# Antibody substitutions against an Mrr-like N-terminal domain

A helical tyrosine, flanked by other aromatic side chains, sat at the heart of this site on a bacterial restriction system protein containing an Mrr-like N-terminal domain. The binder was an antibody Fv. Every structure and effect described here came from a computational prediction of the interface, and none was measured.

Target sequence: MNRNDLPNILYDTLDQLGGKADIVSVCKYIWEHYQTQLEHSENLFYTWQYDIRWAATELRKLGKMESAKVSSRGIWKINNRS

Starting Fv: VH: EVQLVQSGAEVKKPGASVKVSCKASGYTDNYAPIHWVRQAPGQGLEWIGYIFPLISVSTYRRKFQGRVTMTADTSTSTVYMELSSLRSEDTAVYYCARVDRTTKSLGYWGQGTLVTVSS VL: DVQVTQSPSSLSASVGDRVTITCRSSQSLLGSSGKNYLSWYLHKPGKAPQLLIYEASNRASGVPDRFSGSGSGTDFTLTISSLQPEDFATYYCQQLPFQHLTFGQGTKVEIK

In silico complex, binder last:
């Protein structure tokens, strides 16, 4: 797993969680489903929770996630859910 | 600056449990894993396991599996390590250490907690 | 599990001496990124361990330039170019497999 895989993983995670979730729930889901990959991902193992925030920024640039200003505090939401 | 402050020394009997706390102070986030490392008298450093504090998930060295539990309280920036079924061989100084995101190494260490197990 | 073995287990030296400590890993620590995932720590009784070197050769912040690390793959070296009074301590190498950490057994550097 590489840092550049995280935007797609984040989008898929939010989709699986019903289109929106808090950051802790997103990170728990990713650990539950990707733990083995993360554990074999060199430096990403130590930085993935930080890098998932970068992934959110990338999805917002692409219009796939709501802006932080629009979403409830601490909630990440994909745009094309509804 | 990140500082890790551990709970005070403990004296325990064989068969008891001990719970050591590690509180982060200063500027901190909960994304980096916190490791626990111990040193018994006359021995080297021994890794016990780690916890990701934000999501409270942990992994333990096989030797400690079943006797160690790590928990986190993010509201107080504190992690805990509990070691059960104590033996005299568990007498050691126990350290918590936080991974530094830049070095990906154990860059921040607590002061250590002496746990003495004696009958 | 990856094992790391240090040599020597102890040494005696004088202030000003050049000191060399080796660390050998049972598996290559060279990652796909081209980085070697090995760190060196200094430990004094009654004090917490201190990170000296990360990624085999990079000095941590505030570490004097007399400390240097080298090596790749399975063989690594910590060098202290001119030993100072504060450098008498036990030194540990540590590998960073992305599941479990392993420390070497330590090298105690004592006054001759």

Binder residues carry H: or L: for the heavy or light chain, numbered sequentially along each, and target residues have no prefix. The central tyrosine, Y46, initially lay against H:P33, H:V99 and H:K104. CDR-H2 covered a largely hydrophobic patch around W31, F45 and W48, while the light chain met a polar edge at E39, E42 and N43. Each mutant was built on the baseline, the best design so far, and its substitutions were kept only if it ranked higher.

## H:V99Y

The valine in CDR-H3 rested against Y46. The H:V99Y change seemed to help predicted binding, and it became the baseline. The tyrosine kept the Y46 contact and hydrogen-bonded to N43. Its longer reach probably outweighed losses elsewhere, including the hydrogen bonds from the H:Y31 backbone to Q49 and from L:S33 to E42.

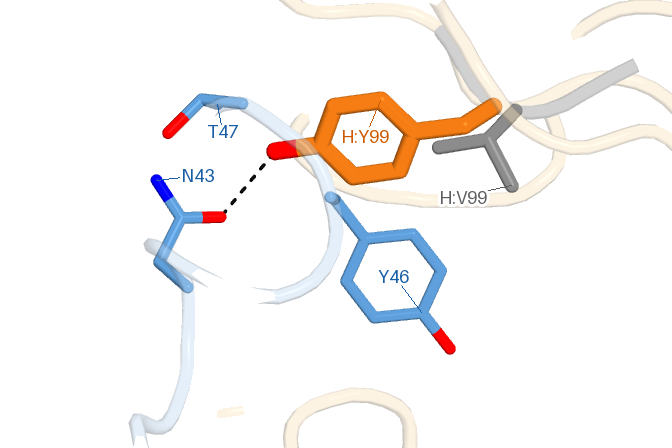
H:V99Y is shown with the old side chain in gray, the new one in orange, and target residues N43, Y46 and T47 in blue. Here and below, any dashes link polar atoms that lie close in one sampled model; the text counts only contacts that most of the models share.

## H:L54T

This CDR-H2 leucine touched V24. When H:L54T went into the binder, predicted affinity held, and the baseline kept its leucine. Threonine exchanged the V24 contact for a hydrogen bond to Q49, apparently an even trade at a position within reach of both apolar and polar groups.

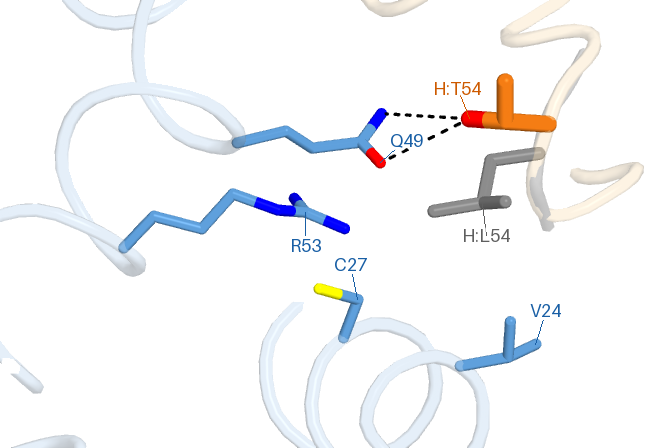
H:L54T is shown with V24, C27, Q49 and R53.

## H:I55E

The isoleucine nestled among C27, K28, W31 and W48. Against the baseline, H:I55E lost heavily on predicted affinity. The mutant could not be placed reliably on the target. A carboxylate between two tryptophans would probably pay a desolvation cost that nearby K28 could not offset.

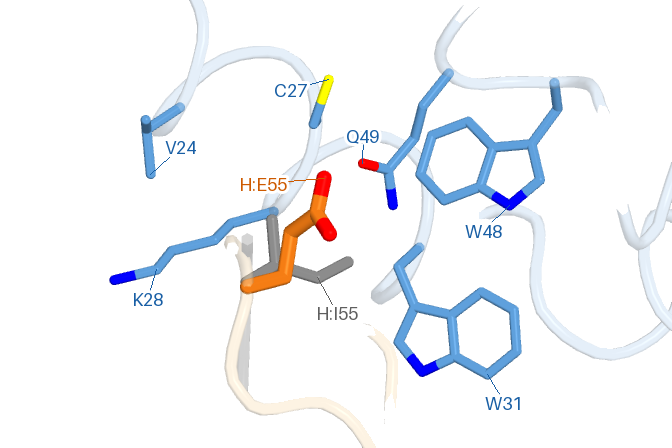
H:I55E is superimposed on the baseline pose, with V24, C27, K28, W31, W48 and Q49.

## L:L96F

In CDR-L3, L:L96 leaned on Y46. For L:L96F, the computed consequence was that binding held, so leucine stayed. Phenylalanine preserved the contact and added a backbone hydrogen bond to Y46, while L:Y37 bonded to E42. These additions brought no evident advantage.

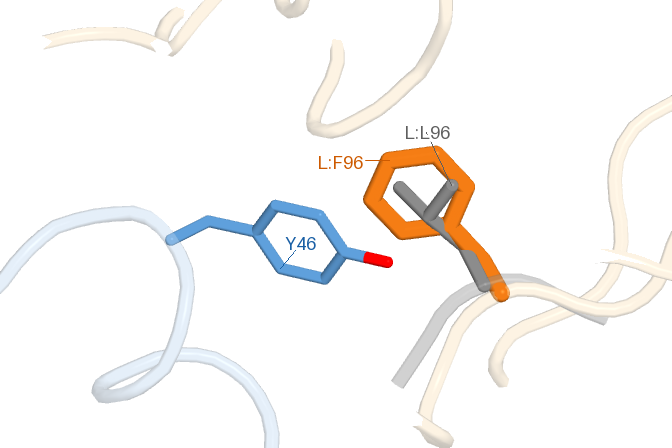
L:L96F is shown beside Y46.

## H:A32S/H:I55H

H:A32 touched Y50, and H:I55 occupied the patch around W31 and W48. Introduced together, H:A32S/H:I55H gave a severely compromised predicted affinity. There was no trustworthy pose from which to read contacts. The glutamate result made a polar histidine at H:55 the likelier culprit, although the serine may have contributed.

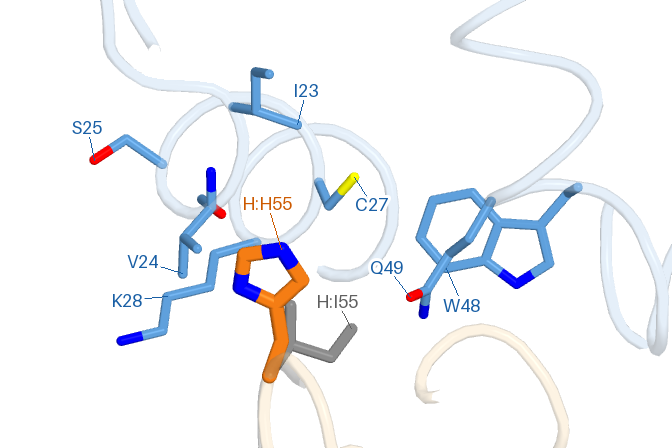
H:I55H is superimposed on the baseline pose, with neighbours including V24, C27, K28 and W48.

## H:A32F/L:Q99P

The alanine lay against Y50, and the light-chain glutamine against E39. In silico, the affinity of H:A32F/L:Q99P improved over the baseline, and both substitutions were carried forward. Phenylalanine spanned T47 and Y50, while proline met F45 as well as E39. Broader packing plausibly repaid the loss of hydrogen bonds from H:D29 and H:R98 to Y50, but the credit could not be divided between the two.

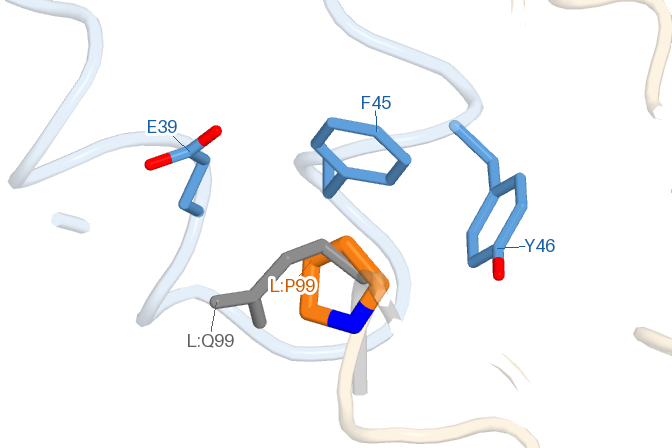
L:Q99P is shown with E39, F45 and Y46.

## L:P97K/L:F98S

L:P97 only grazed E42, and L:F98 had no persistent partner on the target. The L:P97K/L:F98S change seemed to help in the prediction and joined the baseline. Lysine remained at the fringe of E42, and serine just brushed Y46, so direct contacts explained little. A positive charge near the acidic edge or a resettled loop might have mattered. Elsewhere, H:R101 gained a hydrogen bond to Y50, and L:Y37 bonded to E42 and the N43 backbone, while H:Y50 lost its bond to E39.

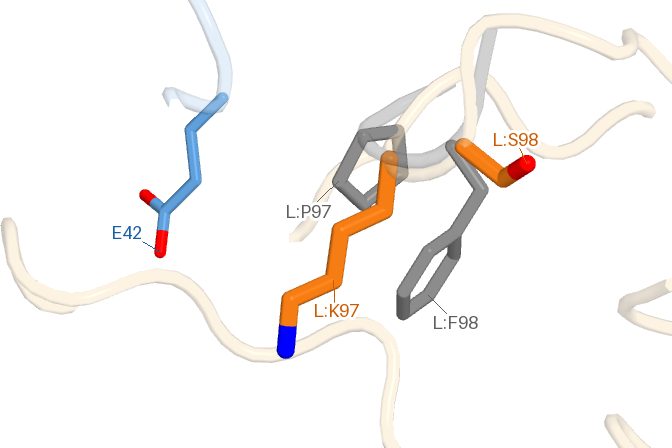
L:P97K/L:F98S is shown with E42.

## H:F52I/H:R101N

H:F52 bridged W31, F45 and W48, while H:R101 lay along Y50 and hydrogen-bonded to it. With H:F52I/H:R101N in the binder, predicted affinity fell. Isoleucine reached only W31, and asparagine left Y50 for glancing contacts with N43 and T47. Both replacements looked too short for the job, and either could have caused the decline.

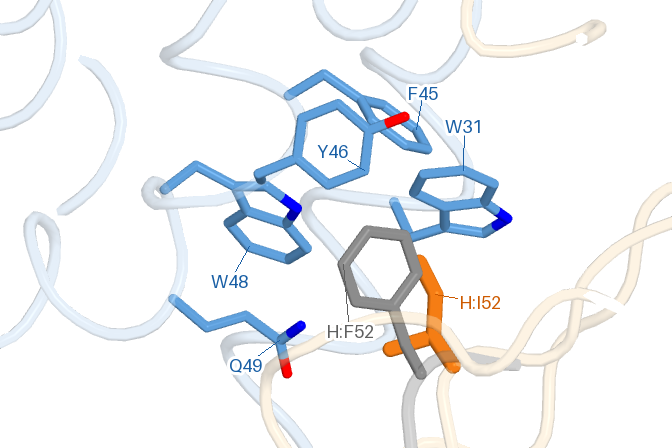
H:F52I is shown with W31, F45, Y46, W48 and Q49.

## H:F32S/L:G31Y

H:F32 covered T47 and Y50, whereas L:G31 in CDR-L1 scarcely reached E42. Compared with the baseline, H:F32S/L:G31Y lost on modelled affinity. Serine hydrogen-bonded to Y50 but gave up the ring's packing, and H:R101 lost its own bond to Y50. The new tyrosine merely skimmed E42 and N43. Lost packing was a reasonable explanation, though replacing the glycine could also have been costly.

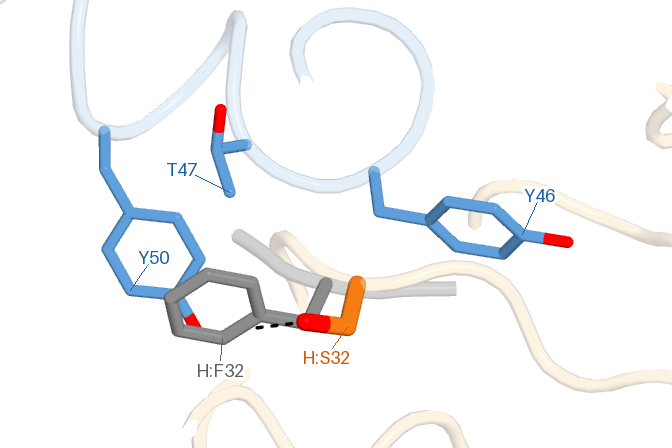
H:F32S is shown with Y46, T47 and Y50.

## H:Y31R/H:P33F

H:Y31 stretched across Q49, Y50 and R53, hydrogen-bonding to the last, and H:P33 sat against Y46. For H:Y31R/H:P33F, the predicted consequence was much worse binding. Arginine retained Q49 and Y50 but brought its positive charge close to R53. Phenylalanine spread onto W31 and F45, which H:F52 no longer touched. Charge repulsion and competition for one aromatic surface were both plausible causes.

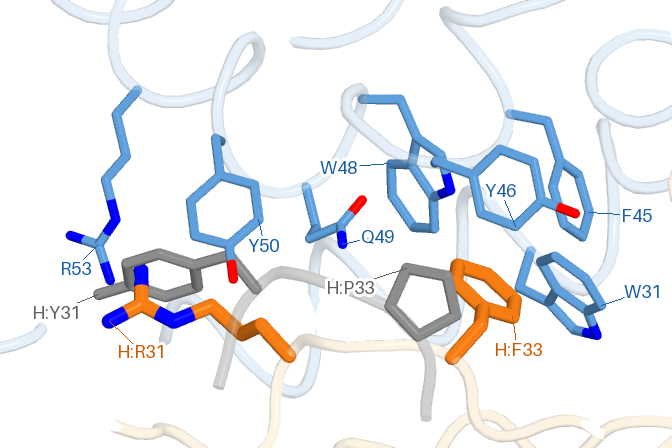
H:Y31R/H:P33F is shown with neighbours including W31, F45, Y46, Y50 and R53.

## L:G31Y/L:L101D

Both original residues were marginal contacts, the glycine with E42 and the leucine with Y46. Once introduced, L:G31Y/L:L101D gave a reduced computed affinity. Tyrosine settled against E42 and aspartate stayed at the margin of Y46, so the contacts offered no clear cause. The loop may have needed glycine's flexibility, or a charge may have suited the leucine's surroundings poorly.

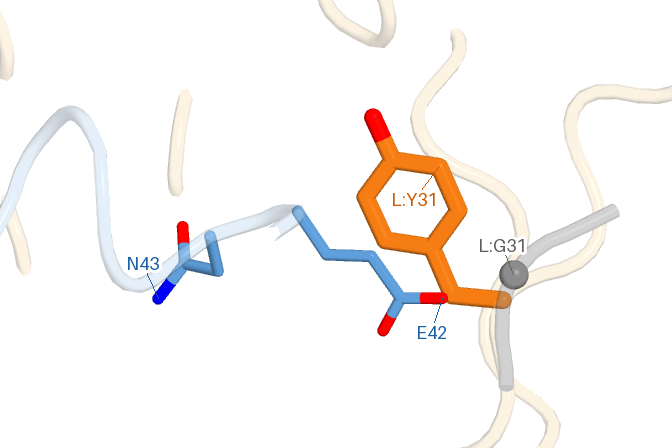
L:G31Y is shown with E42 and N43.

## H:Y31F/L:L96M

H:Y31 lay over Q49, Y50 and R53 with a hydrogen bond to R53, and the L:L96 backbone bonded to Y46. In silico, the affinity of H:Y31F/L:L96M was on par with the baseline, which stood. Phenylalanine lost the hydrogen bond but kept the packing and added I23. Methionine retained the backbone bond and also pressed against Y46. At H:31, the ring appeared to matter more than the hydroxyl.

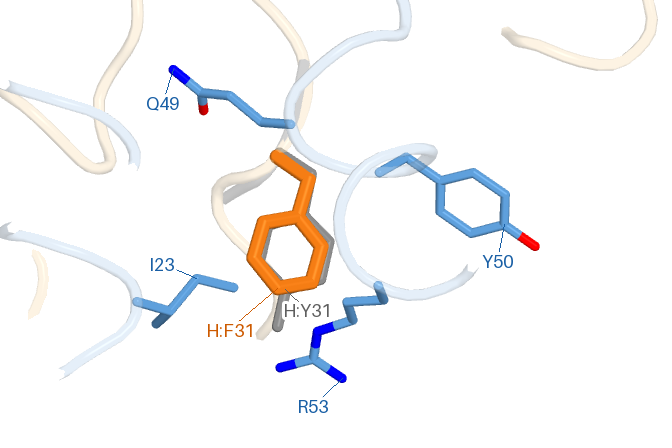
H:Y31F is shown with I23, Q49, Y50 and R53.

## H:K104H/L:Y37P

H:K104 touched N43, while L:Y37 contacted E42 and N43 and hydrogen-bonded to both. The H:K104H/L:Y37P change seemed to do little to predicted binding and was not kept. Proline made no lasting target contact, and H:Y99 lost its bond to N43. However, histidine bonded to N43, and L:L96 and L:L101 closed against Y46. Either these gains compensated, or the lost polar contacts had been worth less than they looked.

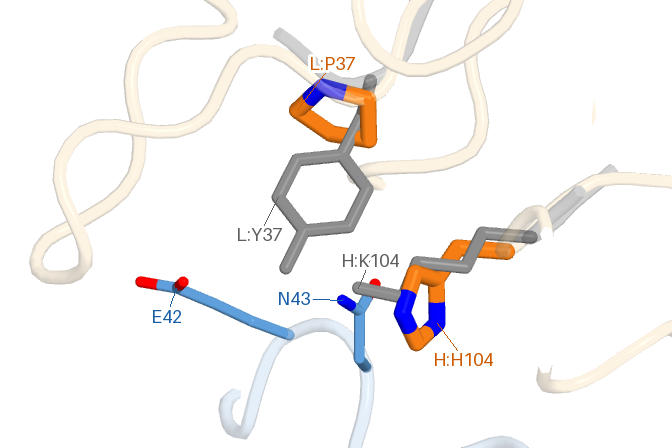
H:K104H/L:Y37P is shown with E42 and N43.

## H:H35I

This histidine made only a passing contact with Y46. When H:H35I was put into the binder, expected affinity held, leaving the baseline unchanged. Isoleucine had no consistent contact with the target, suggesting that this position contributed little directly.

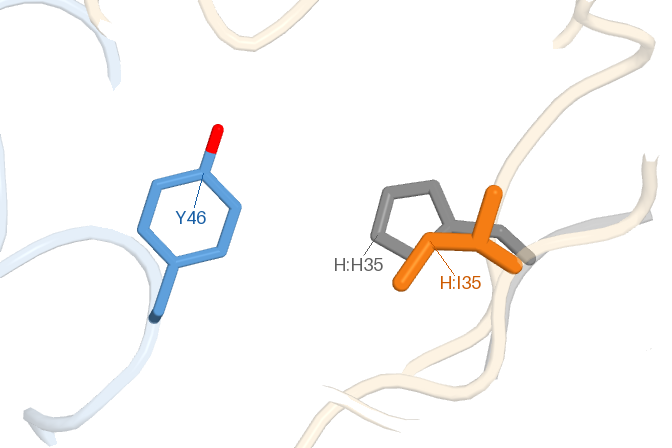
H:H35I is shown with Y46.

## L:S98L/L:L101Y

Both CDR-L3 residues sat at the very edge of Y46. Against the baseline, L:S98L/L:L101Y lost by a wide margin on predicted affinity. Leucine reached H40 on the target, and tyrosine lodged against F45 and Y46, but L:P99 came off F45 and H:Y99 off T47. The added bulk may have disturbed a better existing fit, though the contacts alone hardly explained so large a drop.

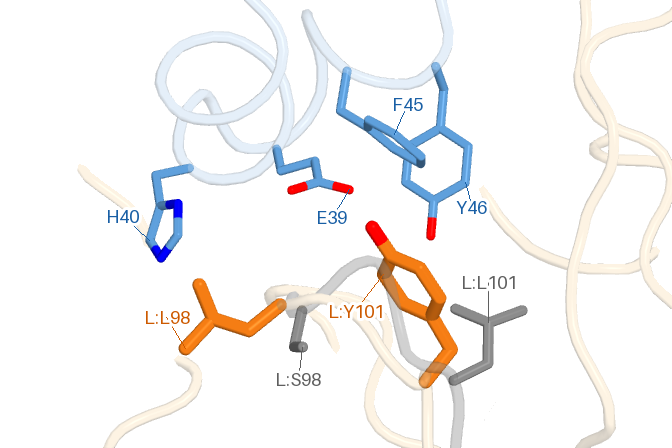
L:S98L/L:L101Y is shown with target residues E39, H40, F45 and Y46.

## H:Y31F/L:S98D

H:Y31 engaged Q49, Y50 and R53, and L:S98 lightly brushed Y46. The modelled consequence of H:Y31F/L:S98D was that binding held, and neither substitution was adopted. Phenylalanine again kept the ring contacts and picked up I23, while aspartate remained peripheral. This supported the view that the hydrogen bond to R53 was dispensable.

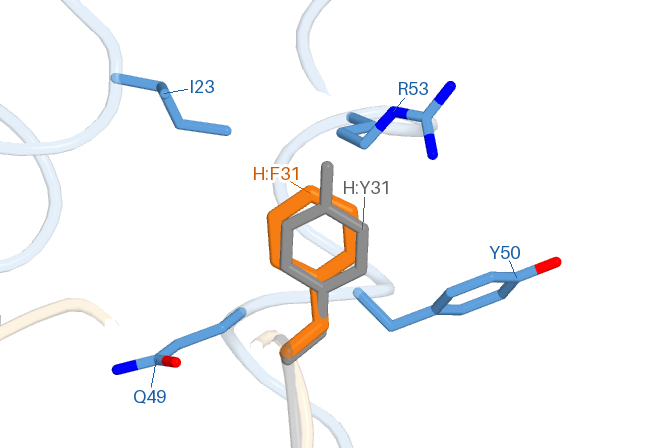
H:Y31F is shown among I23, Q49, Y50 and R53.

## L:G31K/L:P99Y

L:G31 lay just within reach of E42, and L:P99 rested on E39 and F45. Introduced into the binder, L:G31K/L:P99Y gave a weaker predicted affinity. Lysine hydrogen-bonded to N43, and tyrosine kept the proline's partners while bonding to the E39 backbone. Meanwhile, H:F32 left T47, H:F52 left W48, and H:Y99 lost its bond to N43. Replacing a glycine and a proline may have reshaped the light-chain loops enough to shift the heavy chain's seating.

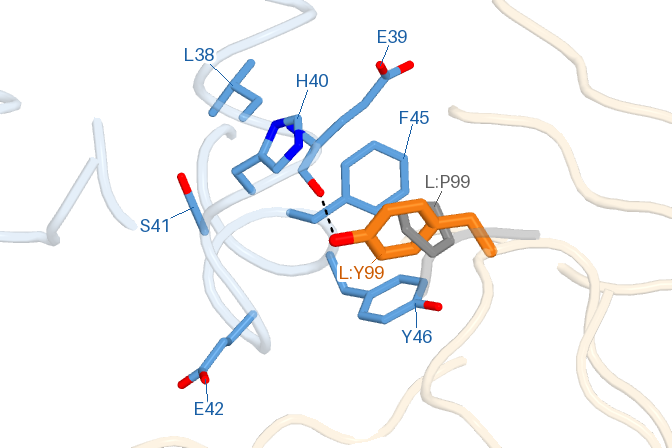
L:P99Y is shown with neighbours including E39, E42, F45 and Y46.

## The resulting design and the target's preferences

The best design combined H:A32F/H:V99Y with L:P97K/L:F98S/L:Q99P. It ranked far above the start in predicted binding, and its interface was modelled with confidence.

Final Fv: VH: EVQLVQSGAEVKKPGASVKVSCKASGYTDNYFPIHWVRQAPGQGLEWIGYIFPLISVSTYRRKFQGRVTMTADTSTSTVYMELSSLRSEDTAVYYCARYDRTTKSLGYWGQGTLVTVSS VL: DVQVTQSPSSLSASVGDRVTITCRSSQSLLGSSGKNYLSWYLHKPGKAPQLLIYEASNRASGVPDRFSGSGSGTDFTLTISSLQPEDFATYYCQQLKSPHLTFGQGTKVEIK

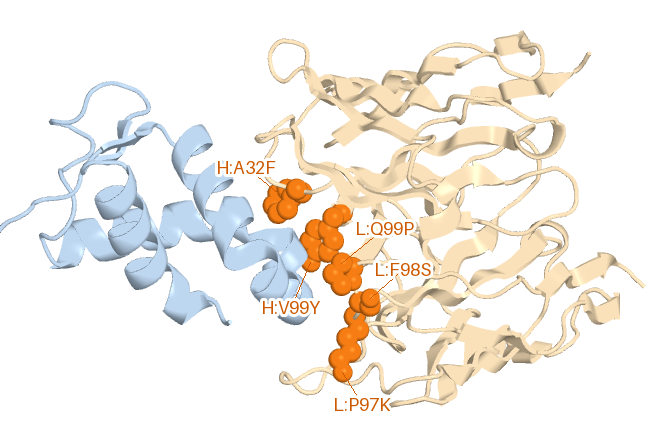
The whole final complex is shown with the target in pale blue, the binder in pale orange, and the side chains that differ from the start as orange spheres.

The predictions favored close hydrophobic and aromatic packing from the heavy chain. The patch around W31, F45 and W48 was best served by an aromatic ring at H:52 and an aliphatic side chain at H:55. Across Y46, T47 and Y50, the preferred combination was tyrosine at H:99, phenylalanine at H:32, a compact proline at H:33 and a long arginine at H:101. Of these, only the tyrosine's benefit was isolated. Beside R53, either tyrosine or phenylalanine served at H:31.

In the light chain, the predictions favored glycine at L:31, lysine at L:97, a small polar residue at L:98, proline at L:99 and leucine at L:101, all on evidence from paired substitutions. There was more latitude at H:35, H:54 and L:96, and at H:104 and L:37 when changed together.

The clearest thing to avoid was a charged or polar residue at H:55. Paired mutants also argued against a positive charge beside R53, extra bulk at H:33, L:98 or L:101, and replacing L:G31. Extra hydrogen bonds were a poor guide to predicted affinity, and new contacts tended not to pay when they displaced the existing packing on the target's aromatic residues.